The target was a DUF1127 domain-containing protein from Hyphomicrobiales.

Target sequence: MRDYALHRAEASEATGSLALLWTVIRNWRARRAVARLDALDDFLLHDIGVTRTEVRWAAGLPLTVNAALELEEQATRRRRRGQ

Starting nanobody, numbered sequentially along the chain: EVQLLESGGGLVQPGGSLRLSCAASGRISIILKMAWFRQAPGKERELVSEITIFGRIKYADSVKGRFTISRDNSKNTLYLQMNSLKPEDTAVYYCNAKVLTLNDYGSYWGQGTLVTVSS

Predicted complex (target, then binder):
């Protein structure tokens, strides 16, 4: 039903508990997807702009955050520093 | 599995502009990289531009300064803003995505959208 691509933030009948549940599920899926990046070789990780250290760090983040977004932000900060 | 749908092609005069879109759908865990390629009649397919999930962008020399690639992660959509178009830009433009699905890593292609630049 609701996913990130859909929403206009409707006046939903959903309770705070339902919103929290969907947030946890989304964050769990994001963390699992980030963890799968550790299986890629170093060349591919470099090609997409992250390090293995960053991937492993993000894969351990709590379900209160979106690990994929945190990984993107961290990799962007590192690249800006290394300009 | 994963489907890419390009749109935005058409006929335009030299010096004009077009914006291409590529919407990705299907069983996607992560889109690692998205790219635009083009193929003119009788020529090999060439990379136009690419963008990774983490913001690295590359352009072919022939389009630098004229084309801008971008993405909207909330919509899994890739864009290519093409300005100052030249007849040499006439080609079928293809979207490519390197995707981590639930089961596998894969590279997927769209069907292409025709861009014609002529008087």
């Amino acid at each position: 039903m609701r996913d990130y691509a859909l929403h206009r933030a409707e006046a939903s009948e959903a309770t705070g508990s339902l919103a929290l549940l969907w947030t946890v599920i989304r964050n769990w899926r994001a963390r699992r997807a980030v963890a799968r990046l550790d299986a890629l070789d170093d060349f591919l990780l470099h090609d997409i702009g992250v390090t293995r250290t960053e991937v492993r760090w993000a894969a351990g983040l709590p379900l209160t955050v979106n690990a994929a977004l945190e990984l993107e932000e961290q990799a962007t900060r590192r690249r800006r520093r290394g300009q | 599995e994963v489907q890419l749908l390009e749109s935005g092609g058409g006929l335009v005069q030299p010096g004009g502009s077009l914006r291409l879109s590529c919407a990705a759908s299907g069983r996607i865990s992560i889109i690692l990289k998205m790219a635009w390629f083009r193929q003119a009649p009788g020529k090999e397919r060439e990379l136009v531009s690419e963008i990774t999930i983490f913001g690295r962008i590359k352009y072919a020399d022939s389009v630098k300064g004229r084309f801008t690639i971008s993405r909207d992660n909330s919509k899994n959509t890739l864009y290519l803003q093409m300005n100052s178009l030249k007849p040499e830009d006439t080609a079928v433009y293809y979207c490519n995505a390197k995707v981590l699905t639930l089961n596998d890593y894969g590279s997927y292609w769209g069907q292409g959208t025709l861009v014609t630049v002529s008087s």

All structures and outcomes here were computed, and none was tested in the laboratory.

The first trial changed the binder's I to W at position 53 in CDR2 and T to E at position 101 in CDR3. The starting design had no reliable placement on the target, so neither old residue had known partners. Predicted binding stayed about the same, and the placement remained uncertain.

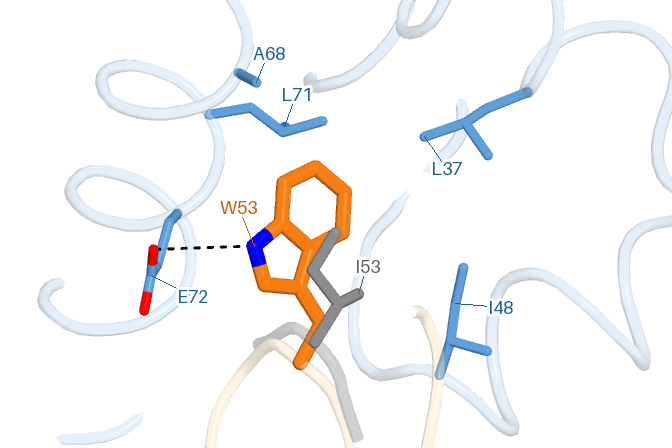
I to W at position 53 near target L37, I48 and E72, with the old side chain gray, the new one orange and target residues blue. Throughout, dashed lines are the polar contacts of just the one model drawn; the text counts only contacts that most of the models share.

The second trial changed S to A at position 29 in CDR1, where contacts were also undefined. The calculation was indifferent. Removing the hydroxyl did not settle the binder onto a site.

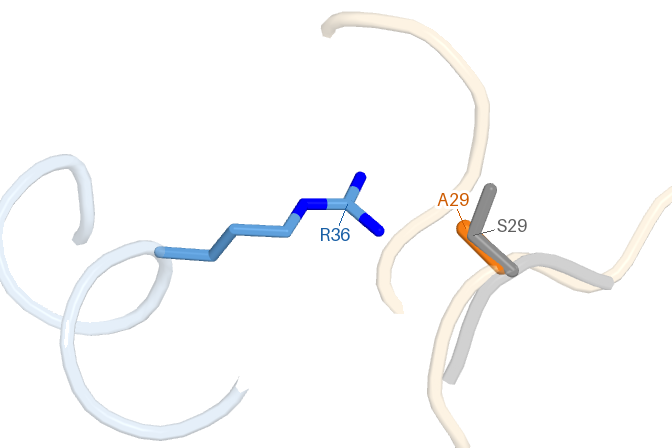
S to A at position 29 near target R36, with the old binder laid onto the new pose.

The third trial, again on the unplaced starting design, combined R to S at position 56 in CDR2 with Y to F at position 105 in CDR3. By the model, binding was about as likely as before. With the pose still unresolved, this said little about either position.

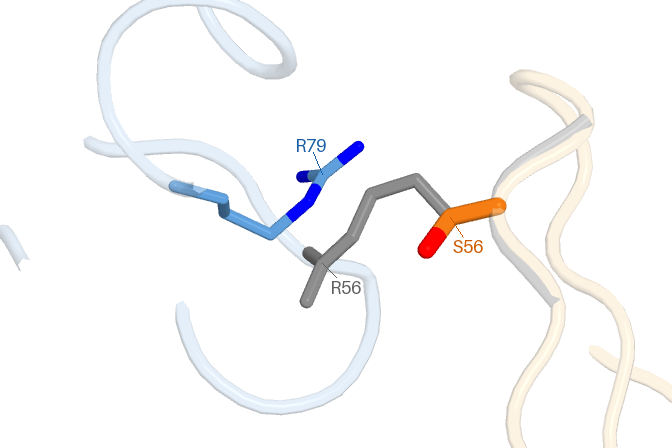
R to S at position 56 near target R79, with the old binder laid onto the new pose.

The fourth trial changed I to W at position 30 in CDR1 and G to R at position 55 in CDR2, neither of which had established contacts. The pair was predicted to boost binding and became the running best. The binder now had a defined pose, with W30 against target A33, L37 and A68, and R55 in a salt bridge with target E72. A broad nonpolar ring and a complementary charge plausibly anchored the loops, though their shares could not be separated.

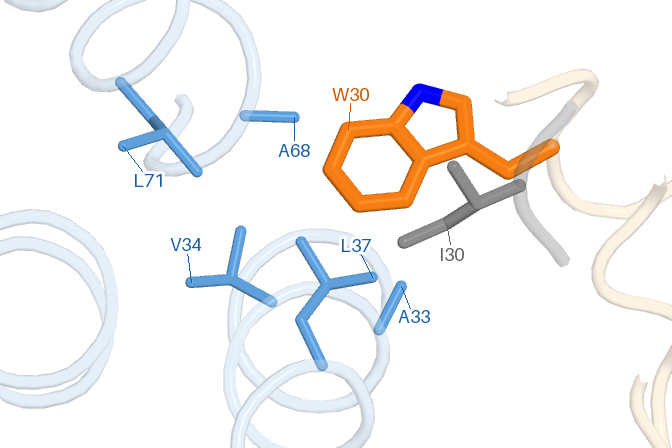
I to W at position 30, with target A33, V34, L37 and A68.

The fifth trial changed L to F at position 32 in CDR1 and Y to D at position 105. L32 had rested against target L37 and I48, and Y105 against target L44. The calculation disfavored the pair, and the pose became uncertain again. Crowding at 32 or a charge beside a leucine at 105 could each have been responsible.

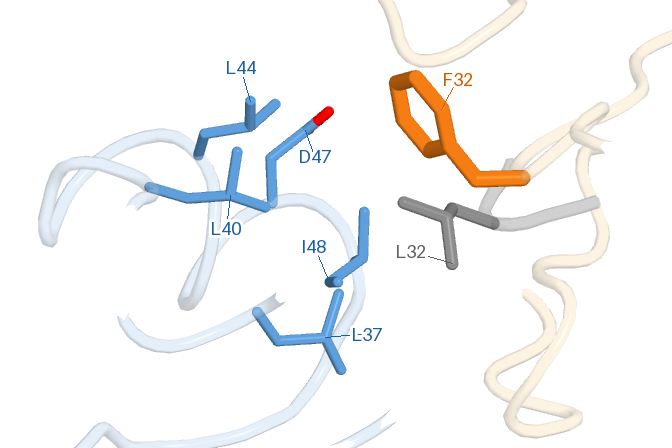
L to F at position 32, with target L37, L40 and I48.

The sixth trial changed F to L at position 54 in CDR2. The ring had nestled among target L37, I48, V50, L71 and E72, while its backbone hydrogen-bonded to target R79. This design was less likely to bind, by the model, and could not be placed reliably. Leucine was also nonpolar, but probably too small to fill the same space.

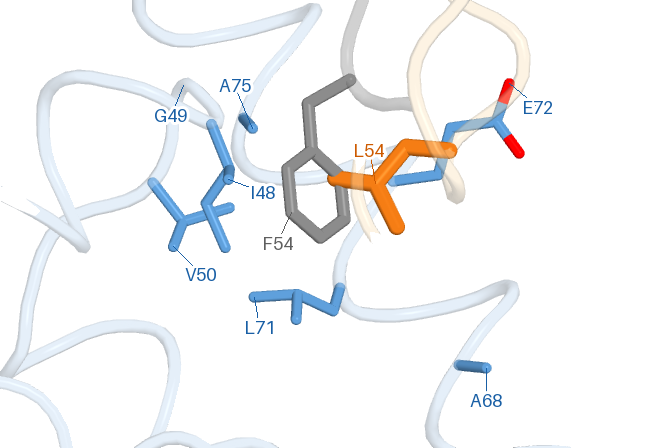
F to L at position 54, with target I48, V50, L71 and E72.

The seventh trial changed I to S at position 53 and N to D at position 103 in CDR3. The old residues had only grazed target E72 and R36, respectively. The calculation strongly favored this pair, which joined W30 and R55 in the running best. Both new residues still only grazed the same partners. Elsewhere, the backbone of binder R55 gained a hydrogen bond to target R79, and that of binder L102 lost one to target R36. A negative charge near R36, or a polar residue at a lightly buried position, may have helped, but the contacts did not explain so large a gain.

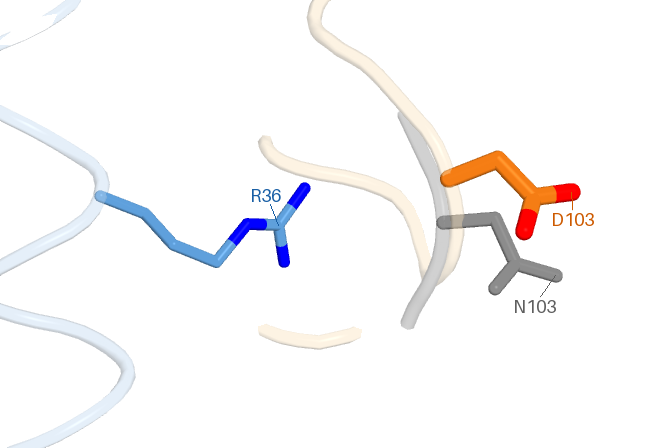
N to D at position 103, with target R36.

The eighth trial changed S to T at position 29, where serine had brushed target R36. Predicted binding hardly moved. Threonine brushed target A33 as well, apparently too lightly to matter.

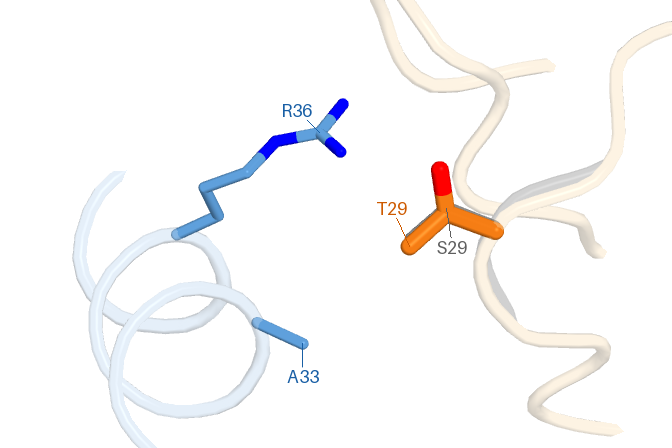
S to T at position 29, with target A33 and R36.

The ninth trial changed W back to I at position 30 and Y to F at position 105. W30 had covered target A33, V34, L37 and A68, and Y105 had lain against target L40 and L44. Together the substitutions were predicted to diminish binding sharply. F105 kept the tyrosine's partners, whereas I30 retained only A33. That pointed toward the missing tryptophan, without isolating it.

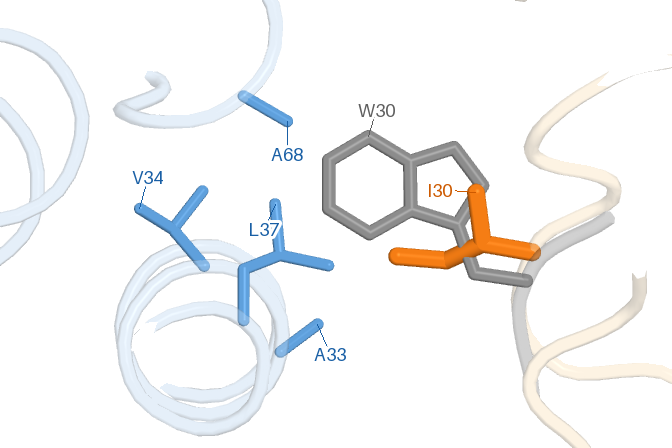
W to I at position 30, with target A33, V34, L37 and A68.

The tenth trial repeated F to L at position 54 on the newer running best, where the ring met target I48, V50, L71 and E72. The calculation strongly disfavored it. Leucine lay against only target G49 and E72, and the backbone bond to target R79 disappeared. Binder T52 and R55 also lost their hydrogen bonds to target I48 and R79, suggesting that the ring held the surrounding loop in place.

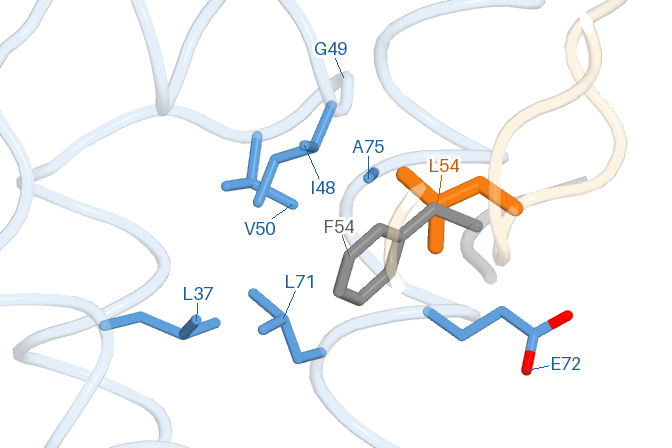
F to L at position 54, with target I48, G49, V50, L71 and E72.

The eleventh trial changed L to Y at position 102 in CDR3, which had marginal contact with target R36. The model found binding neither more nor less likely. Tyrosine made the same marginal contact, so its ring seemed to find nothing extra to cover.

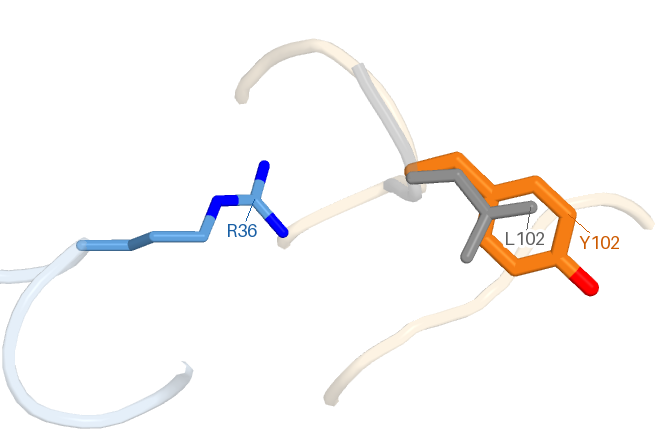
L to Y at position 102, with target R36.

The twelfth trial changed F to I at position 54 and Y to M at position 105, replacing the rings that met target I48, V50, L71 and E72, and target L40 and L44, respectively. The design was far less likely to bind, by the model, and had no dependable pose. This fitted a need for an aromatic residue at 54, although methionine may have contributed.

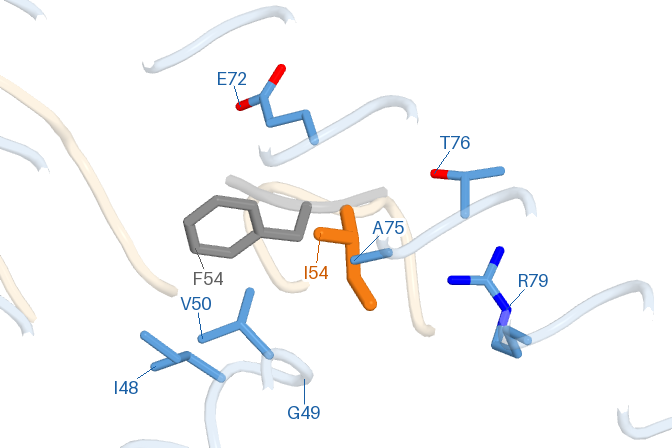
F to I at position 54, with target I48, V50, E72 and R79.

The thirteenth trial changed D to R at position 104 in CDR3, where aspartate had skimmed target R36. The calculation showed no real preference. Arginine skimmed R36 too, and tolerance of a reversed charge suggested that this side chain formed no important ion pair.

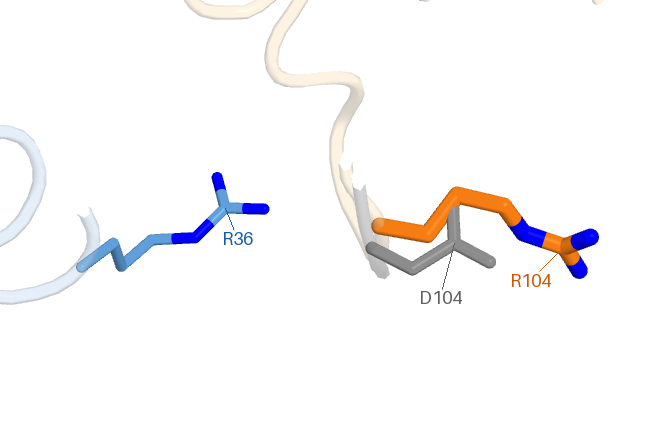
D to R at position 104, with target R36.

The fourteenth trial changed T to P at position 52 in CDR2 and R to H at position 56. T52 had touched target I48 and hydrogen-bonded to its backbone, while R56 had bonded to the backbone of target H46 and D47 and leaned on target R79. A large drop in binding was predicted. Neither new residue kept a steady contact, and binder R55 lost its salt bridge with target E72 and came to rest against target G49. Proline lacked threonine's hydroxyl and restricted the backbone, so it may have distorted the loop, but histidine's part was not separated.

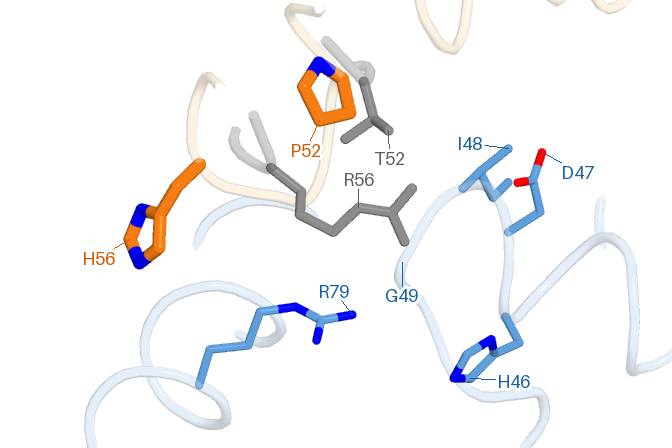
R to H at position 56 and T to P at position 52, with target H46, D47, I48 and R79.

The fifteenth trial changed only W to M at position 30, replacing the ring that spanned target A33, V34, L37 and A68. This was heavily disfavored by the calculation. Like isoleucine, methionine reached just A33. Binder L100 gained contact with that alanine too, while binder R55 lost its backbone bond to target R79. The patch apparently needed tryptophan's breadth as well as its nonpolar character.

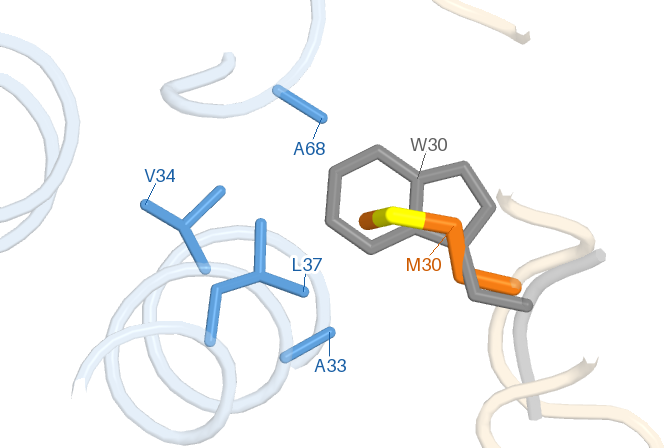
W to M at position 30, with target A33, V34, L37 and A68.

The sixteenth trial changed R to H at position 55 and T to W at position 101. R55 had formed a salt bridge with target E72 and a backbone bond to target R79, and the backbone of T101 had bonded to target R36. By the model, binding became much less likely. H55 only glanced off target E72, T76 and R79, and W101 had no lasting partner. Target R36 gained a bond to the backbone of binder L102 and a salt bridge with binder D103, without making up the loss. Short, mostly neutral histidine was probably a poor substitute for arginine, though tryptophan may also have shifted CDR3.

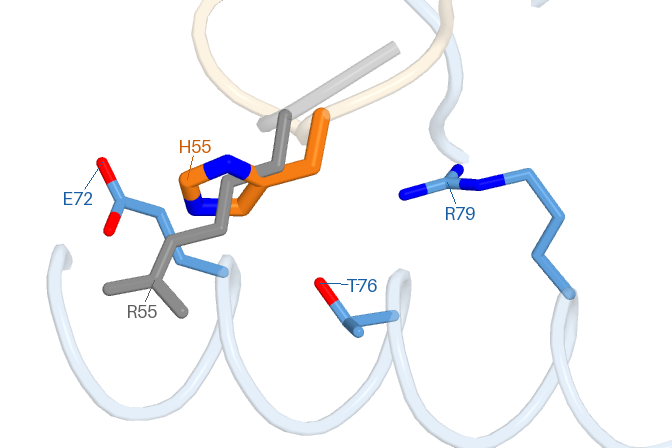
R to H at position 55, with target E72, T76 and R79.

The seventeenth trial changed L to D at position 102 and D to Y at position 104, both at the fringe of target R36. The pair was predicted to diminish binding. D102 stayed at that fringe, and Y104 made no consistent contact. These small differences left the decline unexplained.

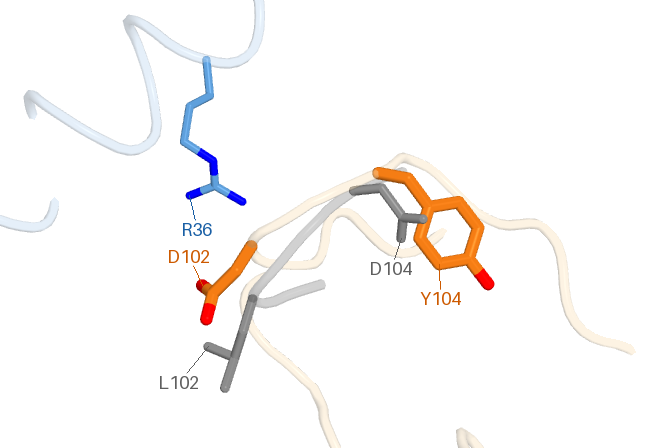
L to D at position 102 and D to Y at position 104, with target R36.

The eighteenth trial changed R to L at position 56, where arginine had bonded to the backbone of target H46 and D47 and lain against target R79. The calculation favored it, and L56 was carried into the running best. Leucine settled against target G49 and R79, although the old hydrogen bonds and binder R55's backbone bond to R79 were gone. Removing a positive charge beside R79, while keeping nonpolar contact, plausibly outweighed those losses.

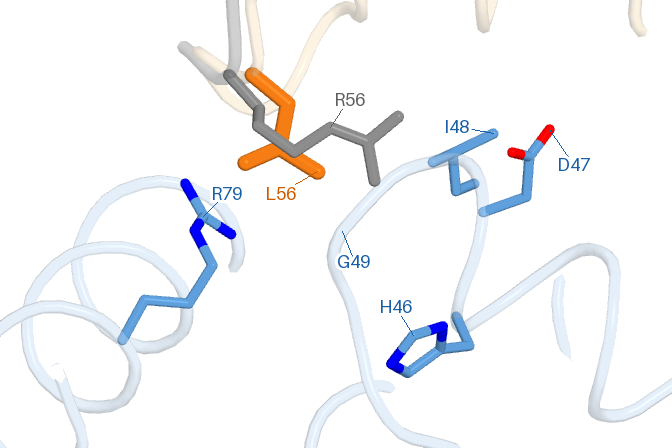
R to L at position 56, with target H46, D47, G49 and R79.

The nineteenth trial changed G to F at position 26 in CDR1 and L to V at position 32. G26 had no regular partner, while L32 had sat against target L37 and I48. The design was less likely to bind, by the model. F26 found no partner either, and V32 only just reached I48. Binder F54 picked up target L37, and binder D104 lost a backbone bond to target R36. Valine may have been too short, though losing glycine's flexibility could also have mattered.

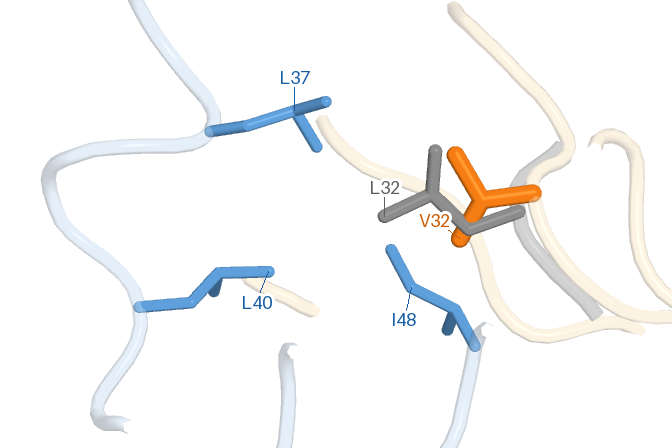
L to V at position 32, with target L37, L40 and I48.

The overall best came from the eighteenth trial and carried W30, S53, R55, L56 and D103. It had a confidently modelled interface and was far more likely to bind than the start, by the model.

Final sequence: EVQLLESGGGLVQPGGSLRLSCAASGRISWILKMAWFRQAPGKERELVSEITSFRLIKYADSVKGRFTISRDNSKNTLYLQMNSLKPEDTAVYYCNAKVLTLDDYGSYWGQGTLVTVSS

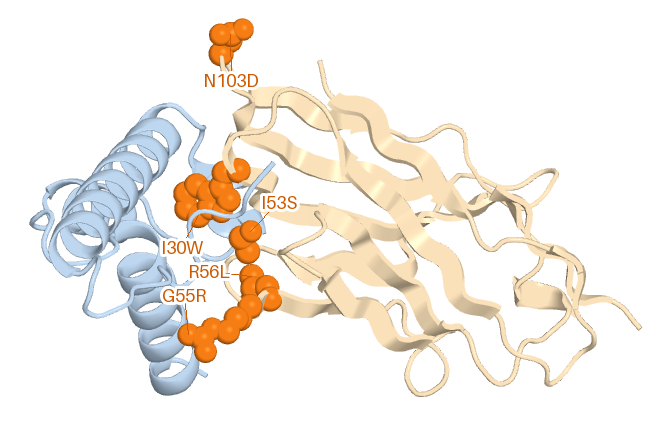
The whole final complex, with the target pale blue, the binder pale orange and side chains that differ from the start as orange spheres.

For this target, the predictions most clearly favored large aromatic anchors: binder W30 over target Y4, A33, V34, L37 and A68, and binder F54 among target I48, V50, L71 and E72. Smaller nonpolar replacements were disfavored at both. Evidence from paired substitutions also supported keeping binder L32 against target L37 and I48, a ring at binder position 105 against target L40 and L44, and binder T52 bonded to the backbone of target I48.

Around those anchors, the predictions favored a long, positive side chain at binder position 55, where arginine finally paired with target E72 and E73, and leucine over arginine at 56, beside target R79. Binder S53 and D103 were favored as a pair, while positions 29, 102 and 104 tolerated the single substitutions tried. The calculations argued against shrinking the anchors and, less certainly, against proline at 52, histidine at 55, aspartate at 105, and either enlarging or shortening the leucine at 32.